A loop proline, with an asparagine and a phenylalanine close by, marks the site on this target, a putative nucleotidyltransferase from Sulfurisoma sediminicola. The binder is an 82-residue minibinder built on two long helices. All structures here are predictions, and every effect on binding is computed from them rather than measured.

Target sequence: MQARPAAPMLPVTDQRSIASLLRPLLRQASAELILFGSGAGGDARLASDVDIAVRAAQPLPPDLLAAARQSLEDSNVPFNVDLLDYATLSDELKQAIDREGIAWPV

Starting binder: SLENLSKEQIEKLEELKREKNFKKKEVIKKQKVIYKKLDKLKGDKDSKEYKKLEKEQAKLRGVWDKIAEEYDKLMEEVINSN

Backbone model:
């Protein structure tokens, strides 16, 4: 069996909390969430840095992304969550995310 | 209601948020240390040391949940003091 988990190494309850906090962003922008970086690579460390790419058809409205970041900062989720707008990323990083990223399961 | 907050209430809420966020960042740092150690031992999950670290992480999370709850109550009291 592969050592890589099918989902992020975050506790399930924290995954649900993050998804709930981000639901307005996901609905308004018709976006999906992609976990990437050290958390996506199957390295089982649950680092306090959680890198999430938000992928939508268009670049995210800046105010919408800022509100989502503020909601996470104000929450009781005890992890640093770094939200990035996929549309604004370099082609190299987009390719890495497309290849190695894990779509948020919920 | 949040729409009727006085300047004093707003300032107190911001102070409480800053205090909570400071404690949250401290918890995040402690979690990082524990999870790094757990990752190094992932090939030996039945060991006493791995199980001890799992208990430490659970205890740390319990402490954080209690702190977060206490701050949420304090902020609610400030909101309702008007």
């Amino acid at each position: 069996m592969q050592a890589r988990p099918a989902a992020p190494m975050l506790p399930v309850t924290d995954q649900r909390s993050i998804a709930s906090l981000l639901r307005p962003l996901l609905r308004q922008a018709s976006a999906e969430l992609i976990l990437f970086g050290s958390g996506a690579g199957g390295d089982a460390r649950l680092a306090s840095d959680v890198d999430i790419a938000v992928r939508a058809a268009q670049p995210l409205p800046p105010d919408l992304l800022a509100a989502a970041r503020q909601s996470l900062e104000d929450s009781n989720v005890p992890f640093n969550v770094d939200l990035l707008d996929y549309a604004t990323l370099s082609d190299e990083l987009k390719q890495a995310i497309d290849r190695e990223g894990i779509a948020w399961p919920v | 209601s949040l729409e009727n907050l006085s300047k004093e209430q707003i300032e107190k809420l911001e102070e409480l948020k800053r205090e909570k966020n400071f404690k949250k960042k401290e918890v995040i740092k402690k979690q990082k240390v524990i999870y790094k150690k757990l990752d190094k031992l992932k090939g030996d999950k039945d060991s006493k040391e791995y199980k001890k670290l799992e208990k430490e992480q659970a205890k740390l999370r319990g402490v954080w949940d209690k702190i977060a709850e206490e701050y949420d109550k304090l902020m609610e009291e400030v909101i309702n003091s008007n």

Each design mutates the best binder so far, called the parent sequence, and is compared with it.

## Design 1

What does K32N/R61Y/W64Q/A68Y do? The binder's Lys32 rests on the target's Ser48. On the second helix, Arg61 forms a salt bridge with target Asp14, Arg61 and Trp64 pack against Pro78, and Trp64 and Ala68 meet Asn76.

Result: Computed binding goes down sharply, and no reliable complex emerges. Losing both a charge pair and a broad aromatic surface may be responsible, though the four mutations cannot be separated.

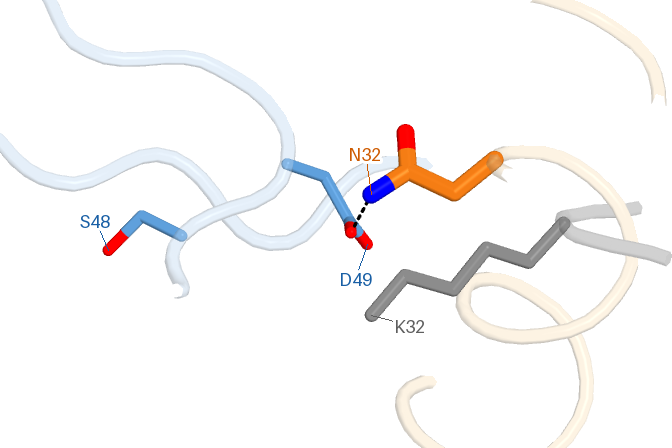
K32N beside target Ser48 and Asp49, with the old side chain gray, the new one orange and target residues blue. Here and below, any dashes link polar atoms that lie close in one sampled model; the discussion ignores those that don't recur across predictions.

## Design 2

How does Y35L/D72T fare? Tyr35, on the binder's first helix, packs against target Phe79, while Asp72, on the second, hydrogen-bonds to target Asn76.

Result: Computed binding is about the same, and the parent sequence stays. Leu35 only grazes the target's Met9 and Phe79, as Thr72 does Asn76. The binder's Lys17, Lys20 and Asn21 gain contacts with target Asp74, which may compensate.

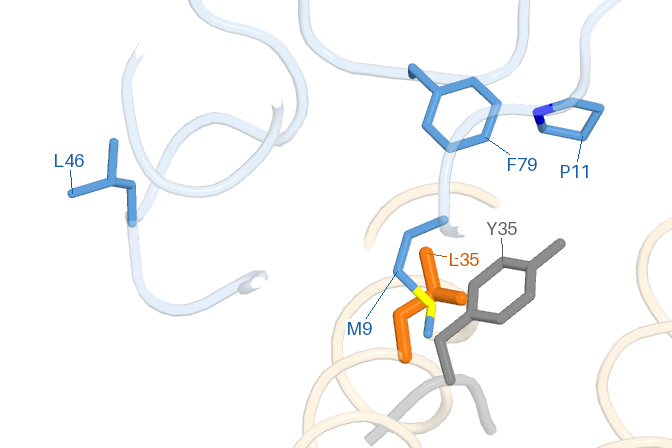
Y35L with target Met9, Pro11, Leu46 and Phe79.

## Design 3

What follows from K20R/K24E, both on the first helix? Lys20 hydrogen-bonds to target Asn76. Lys24 packs on the target's Pro78 and hydrogen-bonds to the backbone of its Leu72, Glu73 and Ser75.

Result: The pair is predicted to weaken binding greatly, leaving no dependable pose. Lys24 probably caps the carbonyl oxygens at the end of a target helix, which glutamate would repel.

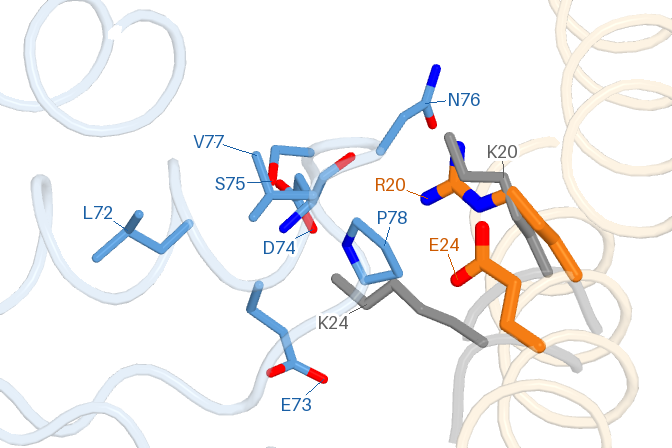
K24E and K20R, laid onto the parent's pose, with target Leu72 through Pro78.

## Design 4

What about K20R/Q31Y/K36H/K42L? Lys20 bonds to the target's Asn76, Gln31 bonds to its Pro78 backbone, and Lys36 lies against its Arg45. Lys42, in the binder's loop, brushes target Gly42 and Asp43.

Result: Computed binding goes down steeply, and the binder's placement is uncertain. Tyrosine may be too bulky to reproduce the backbone bond of Gln31, but no single cause is isolated.

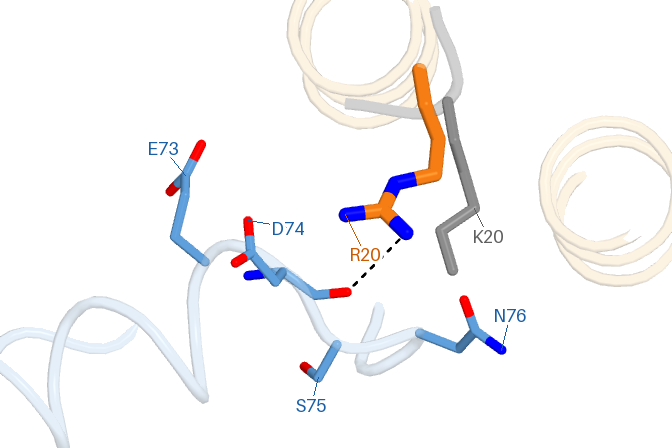
K20R with target Glu73, Asp74, Ser75 and Asn76.

## Design 5

How does the target respond to I28M/K48E? Ile28, midway along the first helix, packs against target Pro78, Phe79 and Asn80. The binder's Lys48, on the second helix, makes no lasting contact.

Result: Computed binding goes down a long way. Met28 keeps only Asn80, and Glu48 stays clear of the target. Binder Lys32 also loses target Ser48, and Asp39 loses its bond to the target's Ala44 backbone. Branched isoleucine probably fits this surface better than flexible methionine.

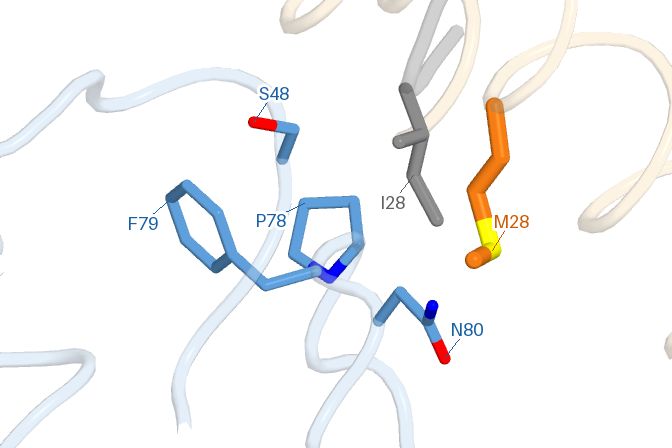
I28M with target Ser48, Pro78, Phe79 and Asn80.

## Design 6

What does K36I/D72E change? Lys36 packs on target Arg45, and Asp72 hydrogen-bonds to target Asn76.

Result: Computed binding holds roughly level, and neither mutation is kept. Ile36 barely reaches the target's Ala44 and Arg45, and Glu72 has no steady partner. Binder Asp39 loses its bond to Ala44, while Lys20 gains one to the target's Asp74 backbone. Neither original side chain seems essential.

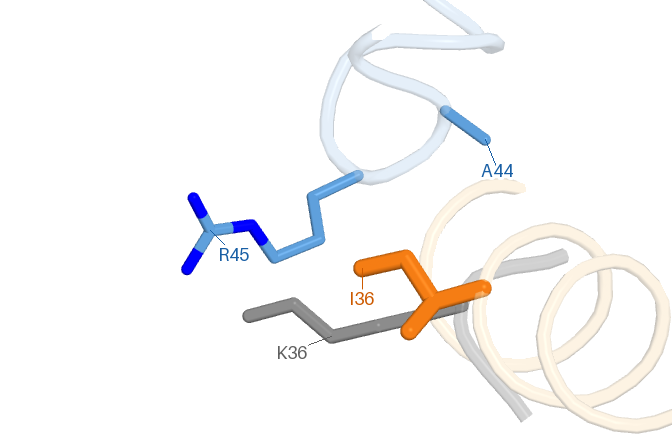
K36I with target Ala44 and Arg45.

## Design 7

Where does K32Y/Y35R/A68F/D72L lead? Lys32 and Tyr35 rest on the target's Ser48 and Phe79, respectively. Ala68 packs on its Asn76, and Asp72 hydrogen-bonds to that same residue.

Result: These mutations are predicted to weaken binding severely, with no credible pose. A charge beside Phe79 or greasy bulk around polar Asn76 could each be costly.

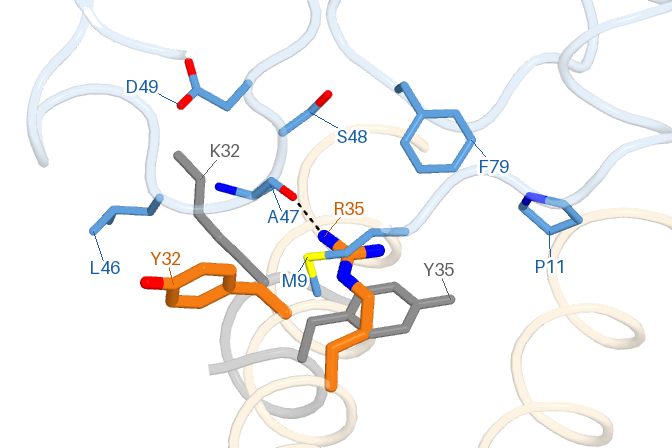
Y35R and K32Y with target residues including Leu46, Ser48, Asp49 and Phe79.

## Design 8

What happens with K20R/K42E? Lys20 hydrogen-bonds to target Asn76, while Lys42 lightly touches target Gly42 and Asp43.

Result: Computed binding is essentially unchanged, so the parent sequence stands. Arg20 keeps the Asn76 bond, packs on target Asp74 and bonds to its backbone. Glu42 makes no steady contact, and binder Asp39 loses its Ala44 bond. Since arginine is tolerated here, the losses in designs 3 and 4 likely come from their other mutations, which in design 3 means K24E.

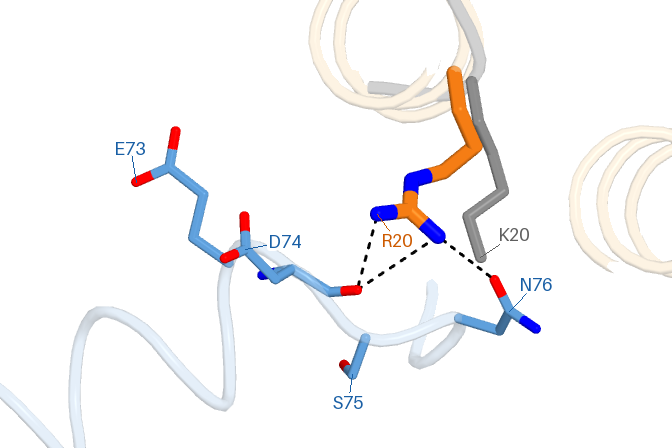
K20R alongside target Glu73 through Asn76.

## Design 9

How does K25F/Y35F/W64F/D72S turn out? Lys25 forms a salt bridge with target Glu73, and Tyr35 packs on target Phe79. Trp64 covers the target's Asn76 and Pro78 and bonds to the Asn76 backbone, while Asp72 also bonds to Asn76.

Result: Computed binding goes down heavily, and no trustworthy complex forms. Phenylalanine can supply neither the charge of Lys25 nor the ring NH of Trp64, and either loss may matter.

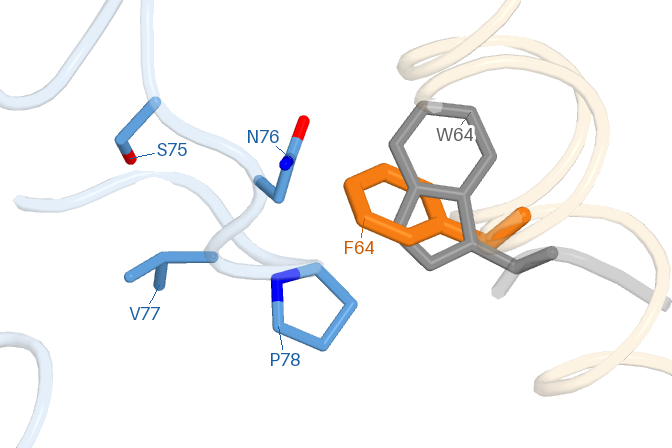
W64F with target Ser75, Asn76, Val77 and Pro78.

## Design 10

What comes of I28M/Y35F/D39E/K42I? Ile28 spans target Pro78 to Asn80, and Tyr35 meets Phe79. Asp39 packs on target Ala44 and bonds to its backbone, near the like-charged Asp43, which binder Lys42 skims.

Result: A large drop in binding is predicted. Glu39 gains a salt bridge with target Arg45, Phe35 moves onto Arg45, Leu46 and Ser48, and Ile42 has no steady contact. Met28 loses Asn80, while the binder's Gln31 loses its Pro78 bond and Lys32 leaves Ser48. As in design 5, methionine covers less of the loop, a possible shared cause.

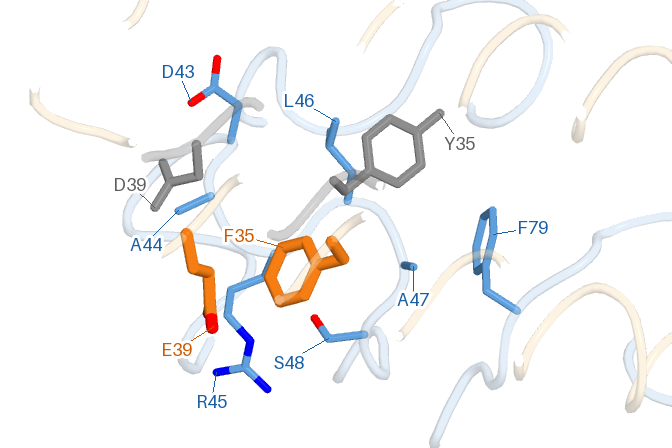
Y35F and D39E with target Asp43 through Ser48 and Phe79.

## Design 11

What is the effect of A68Y/D72Y? Both positions on the second helix face target Asn76, Ala68 by packing and Asp72 through a hydrogen bond.

Result: Computed binding goes down drastically, without a convincing pose. Position 72 has accepted threonine and glutamate, so the likelier problem is crowding from the rings, perhaps especially in place of small Ala68.

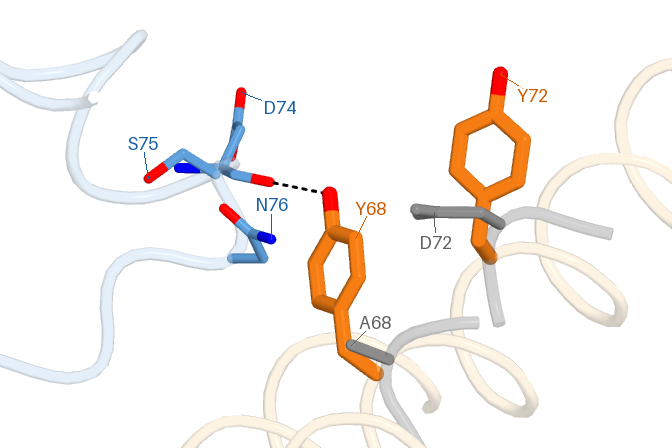
A68Y and D72Y with target Asp74, Ser75 and Asn76.

## Design 12

What does K32Y/Y35L bring? Lys32 lies against target Ser48 and, one helical turn along, Tyr35 lies against target Phe79.

Result: The combination is predicted to weaken binding greatly, and the pose becomes unreliable. Leu35 was tolerated in design 2, so suspicion falls on Tyr32, whose uncharged ring may suit the area around target Ser48 and Asp49 poorly.

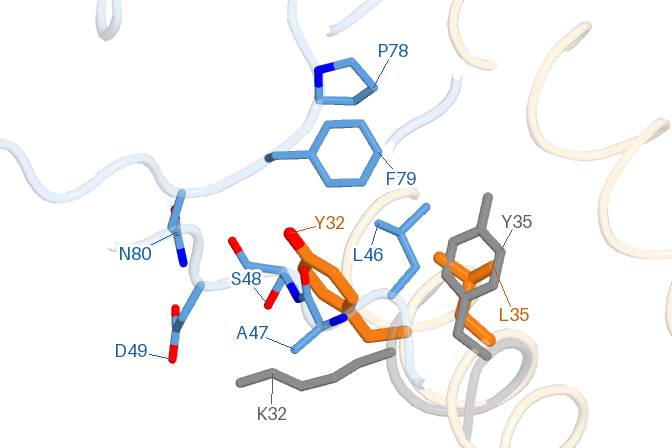
K32Y and Y35L, laid onto the parent's pose, with target residues including Ser48, Asp49 and Phe79.

## Design 13

How does K32I/D39E/W64Y/A68G perform? Lys32 touches the target's Ser48 and Asp39 its Ala44. Trp64 and Ala68 flank target Asn76, with Trp64 also covering Pro78.

Result: Computed binding goes down sharply, and the binder finds no settled position. Tyrosine offers less surface than tryptophan, and glycine can loosen a helix, but the other two mutations may contribute as well.

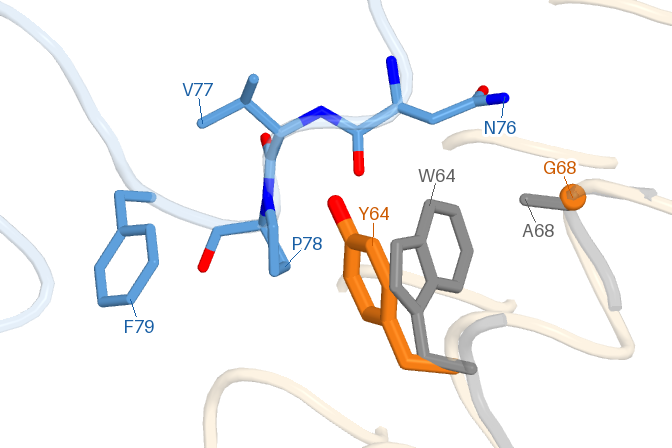
W64Y and A68G, laid onto the parent's pose, with target Asn76 through Phe79.

## Design 14

What results from K20H/N21H/K32N/A68L? Lys20 and Ala68 contact the target's Asn76, Asn21 just reaches its Glu73, and Lys32 rests on its Ser48.

Result: Predicted binding is far weaker, with no clear pose. Histidine and asparagine lack lysine's reach and dependable charge, and leucine may crowd Asn76. Their separate effects are unknown.

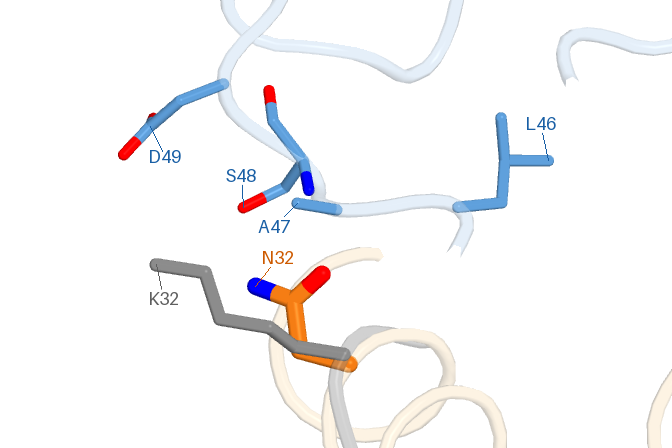
K32N, laid onto the parent's pose, with target Leu46 through Asp49.

## Design 15

What does N21Y/R61T do? Asn21 grazes target Glu73, whereas Arg61 pairs with target Asp14 and packs on Pro78.

Result: Computed binding goes down markedly, leaving the pose undefined. Short, neutral threonine cannot make the salt bridge, a plausible cause, although the bulk of Tyr21 is not ruled out.

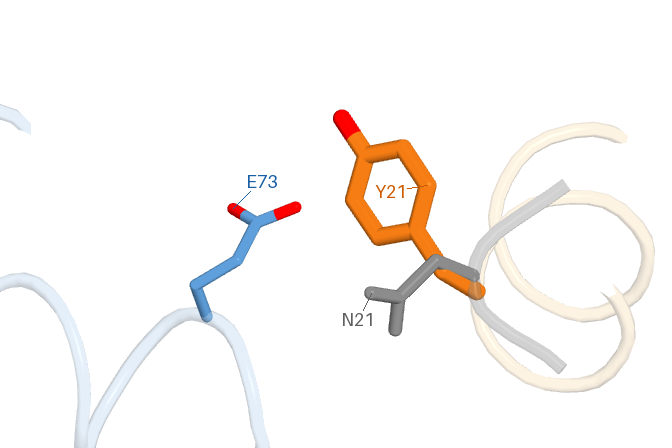
N21Y, laid onto the parent's pose, with target Glu73.

## Design 16

How does L2Y/N21L/Y35F/D72N fare? Leu2, near the binder's N-terminus, has no steady contact. Asn21 grazes the target's Glu73, Tyr35 packs on its Phe79, and Asp72 bonds to its Asn76.

Result: Computed binding goes up, and this becomes the parent sequence. Leu21 packs on Glu73, Phe35 adds target Met9 to Phe79, and Asn72 keeps the Asn76 bond, while Tyr2 stays clear. Binder Lys20 gains a bond to the target's Asp74 backbone, and Asp39 loses its Ala44 bond. Added nonpolar packing may explain the gain, but Phe35 also appeared in two designs predicted to be much weaker, and no mutation earns sole credit.

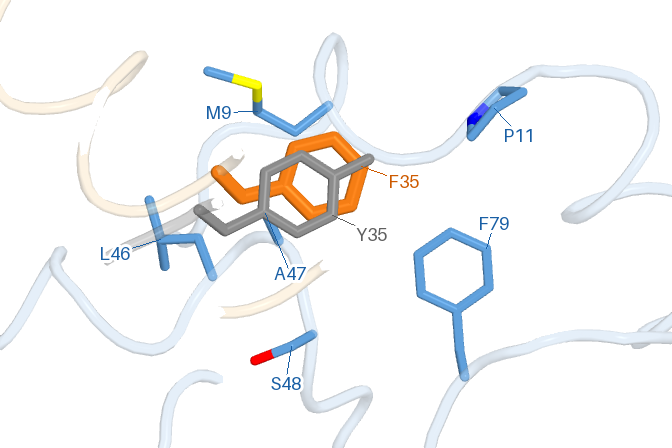
Y35F with target residues including Met9, Leu46 and Phe79.

## Design 17

What happens with K20L/E69I? Lys20 now hydrogen-bonds to both Asn76 and the Asp74 backbone on the target. Glu69, on the binder's second helix, skims Asn76.

Result: The pair is predicted to weaken binding greatly, and no reliable complex remains. Leucine's side chain cannot donate hydrogen bonds, which probably matters at this polar spot.

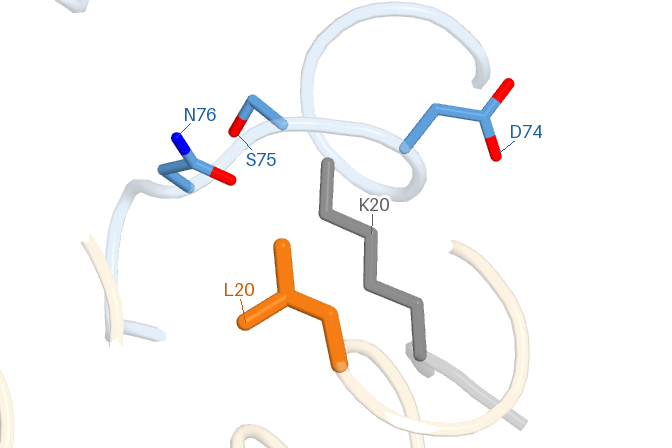
K20L with target Asp74, Ser75 and Asn76.

## Design 18

What about K20L/L38A? Lys20 bonds to target Asp74 and Asn76, while Leu38, late in the first helix, lightly touches target Met9.

Result: Computed binding goes down steeply, and the binder shifts. Leu20 only brushes Asn76. Binder Ala38, Phe35 and Tyr50 engage target Leu46, and Phe35 also reaches Ser48. However, Lys17 loses its salt bridge to target Asp74, and Ile28 and Gln31 lose packing on Asn80 and Pro78, respectively. Two large losses with K20L suggest that position 20 needs a long hydrogen-bond donor.

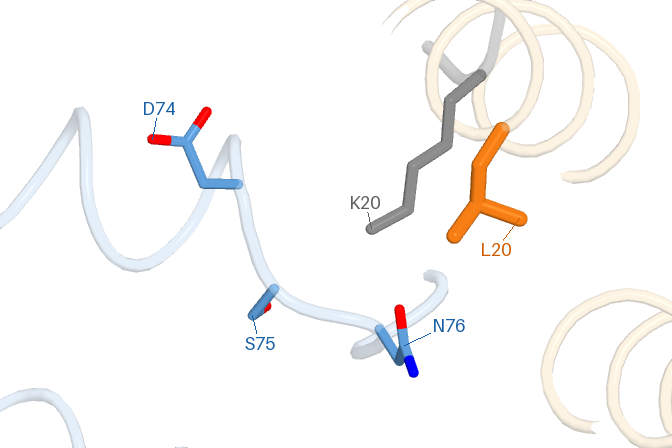
K20L near target Asp74 through Asn76.

## Design 19

What does L38M/K42R change? Leu38 barely reaches target Met9, and Lys42, in the binder's loop, has no steady contact in this parent sequence.

Result: The pair is predicted to strengthen binding, and both mutations are kept. Met38 packs on target Leu46, and Arg42 bonds to the target's Ala44 backbone, despite the like charge of Arg45 nearby. Binder Phe35 also gains Leu46, while Asp39 packs on Arg45 and bonds to the Leu46 backbone. The gain probably comes from gripping this second loop while still holding the Pro78 loop.

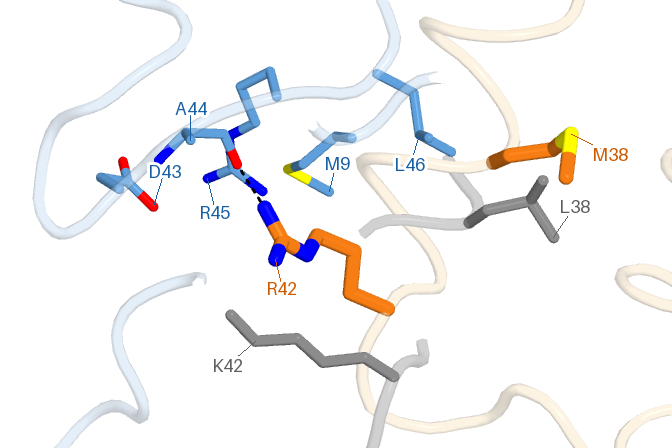
K42R and L38M with target Met9 and Asp43 through Leu46.

## What this target wants

Design 19 is the best overall, carrying L2Y/N21L/Y35F/L38M/K42R/D72N. It has a confidently modelled interface and is predicted to bind better than the starting binder.

Final binder: SYENLSKEQIEKLEELKREKLFKKKEVIKKQKVIFKKMDKLRGDKDSKEYKKLEKEQAKLRGVWDKIAEEYNKLMEEVINSN

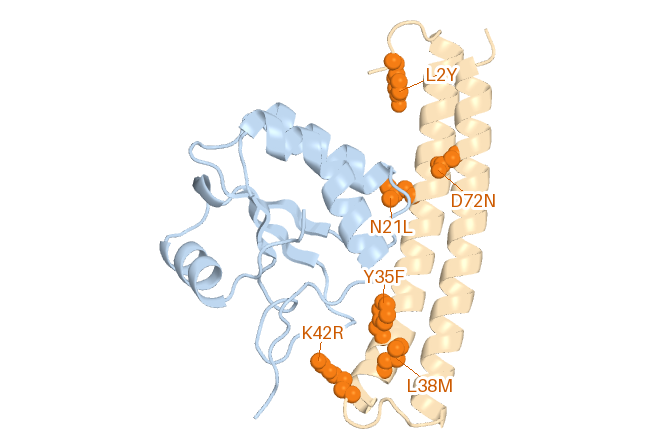
The final complex, with the target pale blue, the binder pale orange and side chains that differ from the start as orange spheres.

The predictions favor close packing on the target's Asn76 to Asn80 loop by binder Ile28, Trp64 and a small Ala68, with Gln31 bonding to the Pro78 backbone. Around this core they favor long, positive side chains: Lys24 for the target's backbone carbonyls, lysine or arginine at 20 for Asp74 and Asn76, Lys17 for Asp74, Lys32 for Asp49 and Arg61 for Asp14.

At the edges, the best model sets nonpolar Phe35 and Met38 on target Leu46 and Leu21 on Glu73, while Asp39 and Arg42 bond to the backbone of the target's Ala44 to Ala47 stretch. Binder positions 36 and 72 appear more forgiving.

The predictions disfavor an acid at 24, leucine at 20, methionine at 28, bulk at 68 and replacement of Lys32, Arg61 or Trp64. Because every design combines mutations, each of these preferences remains an inference.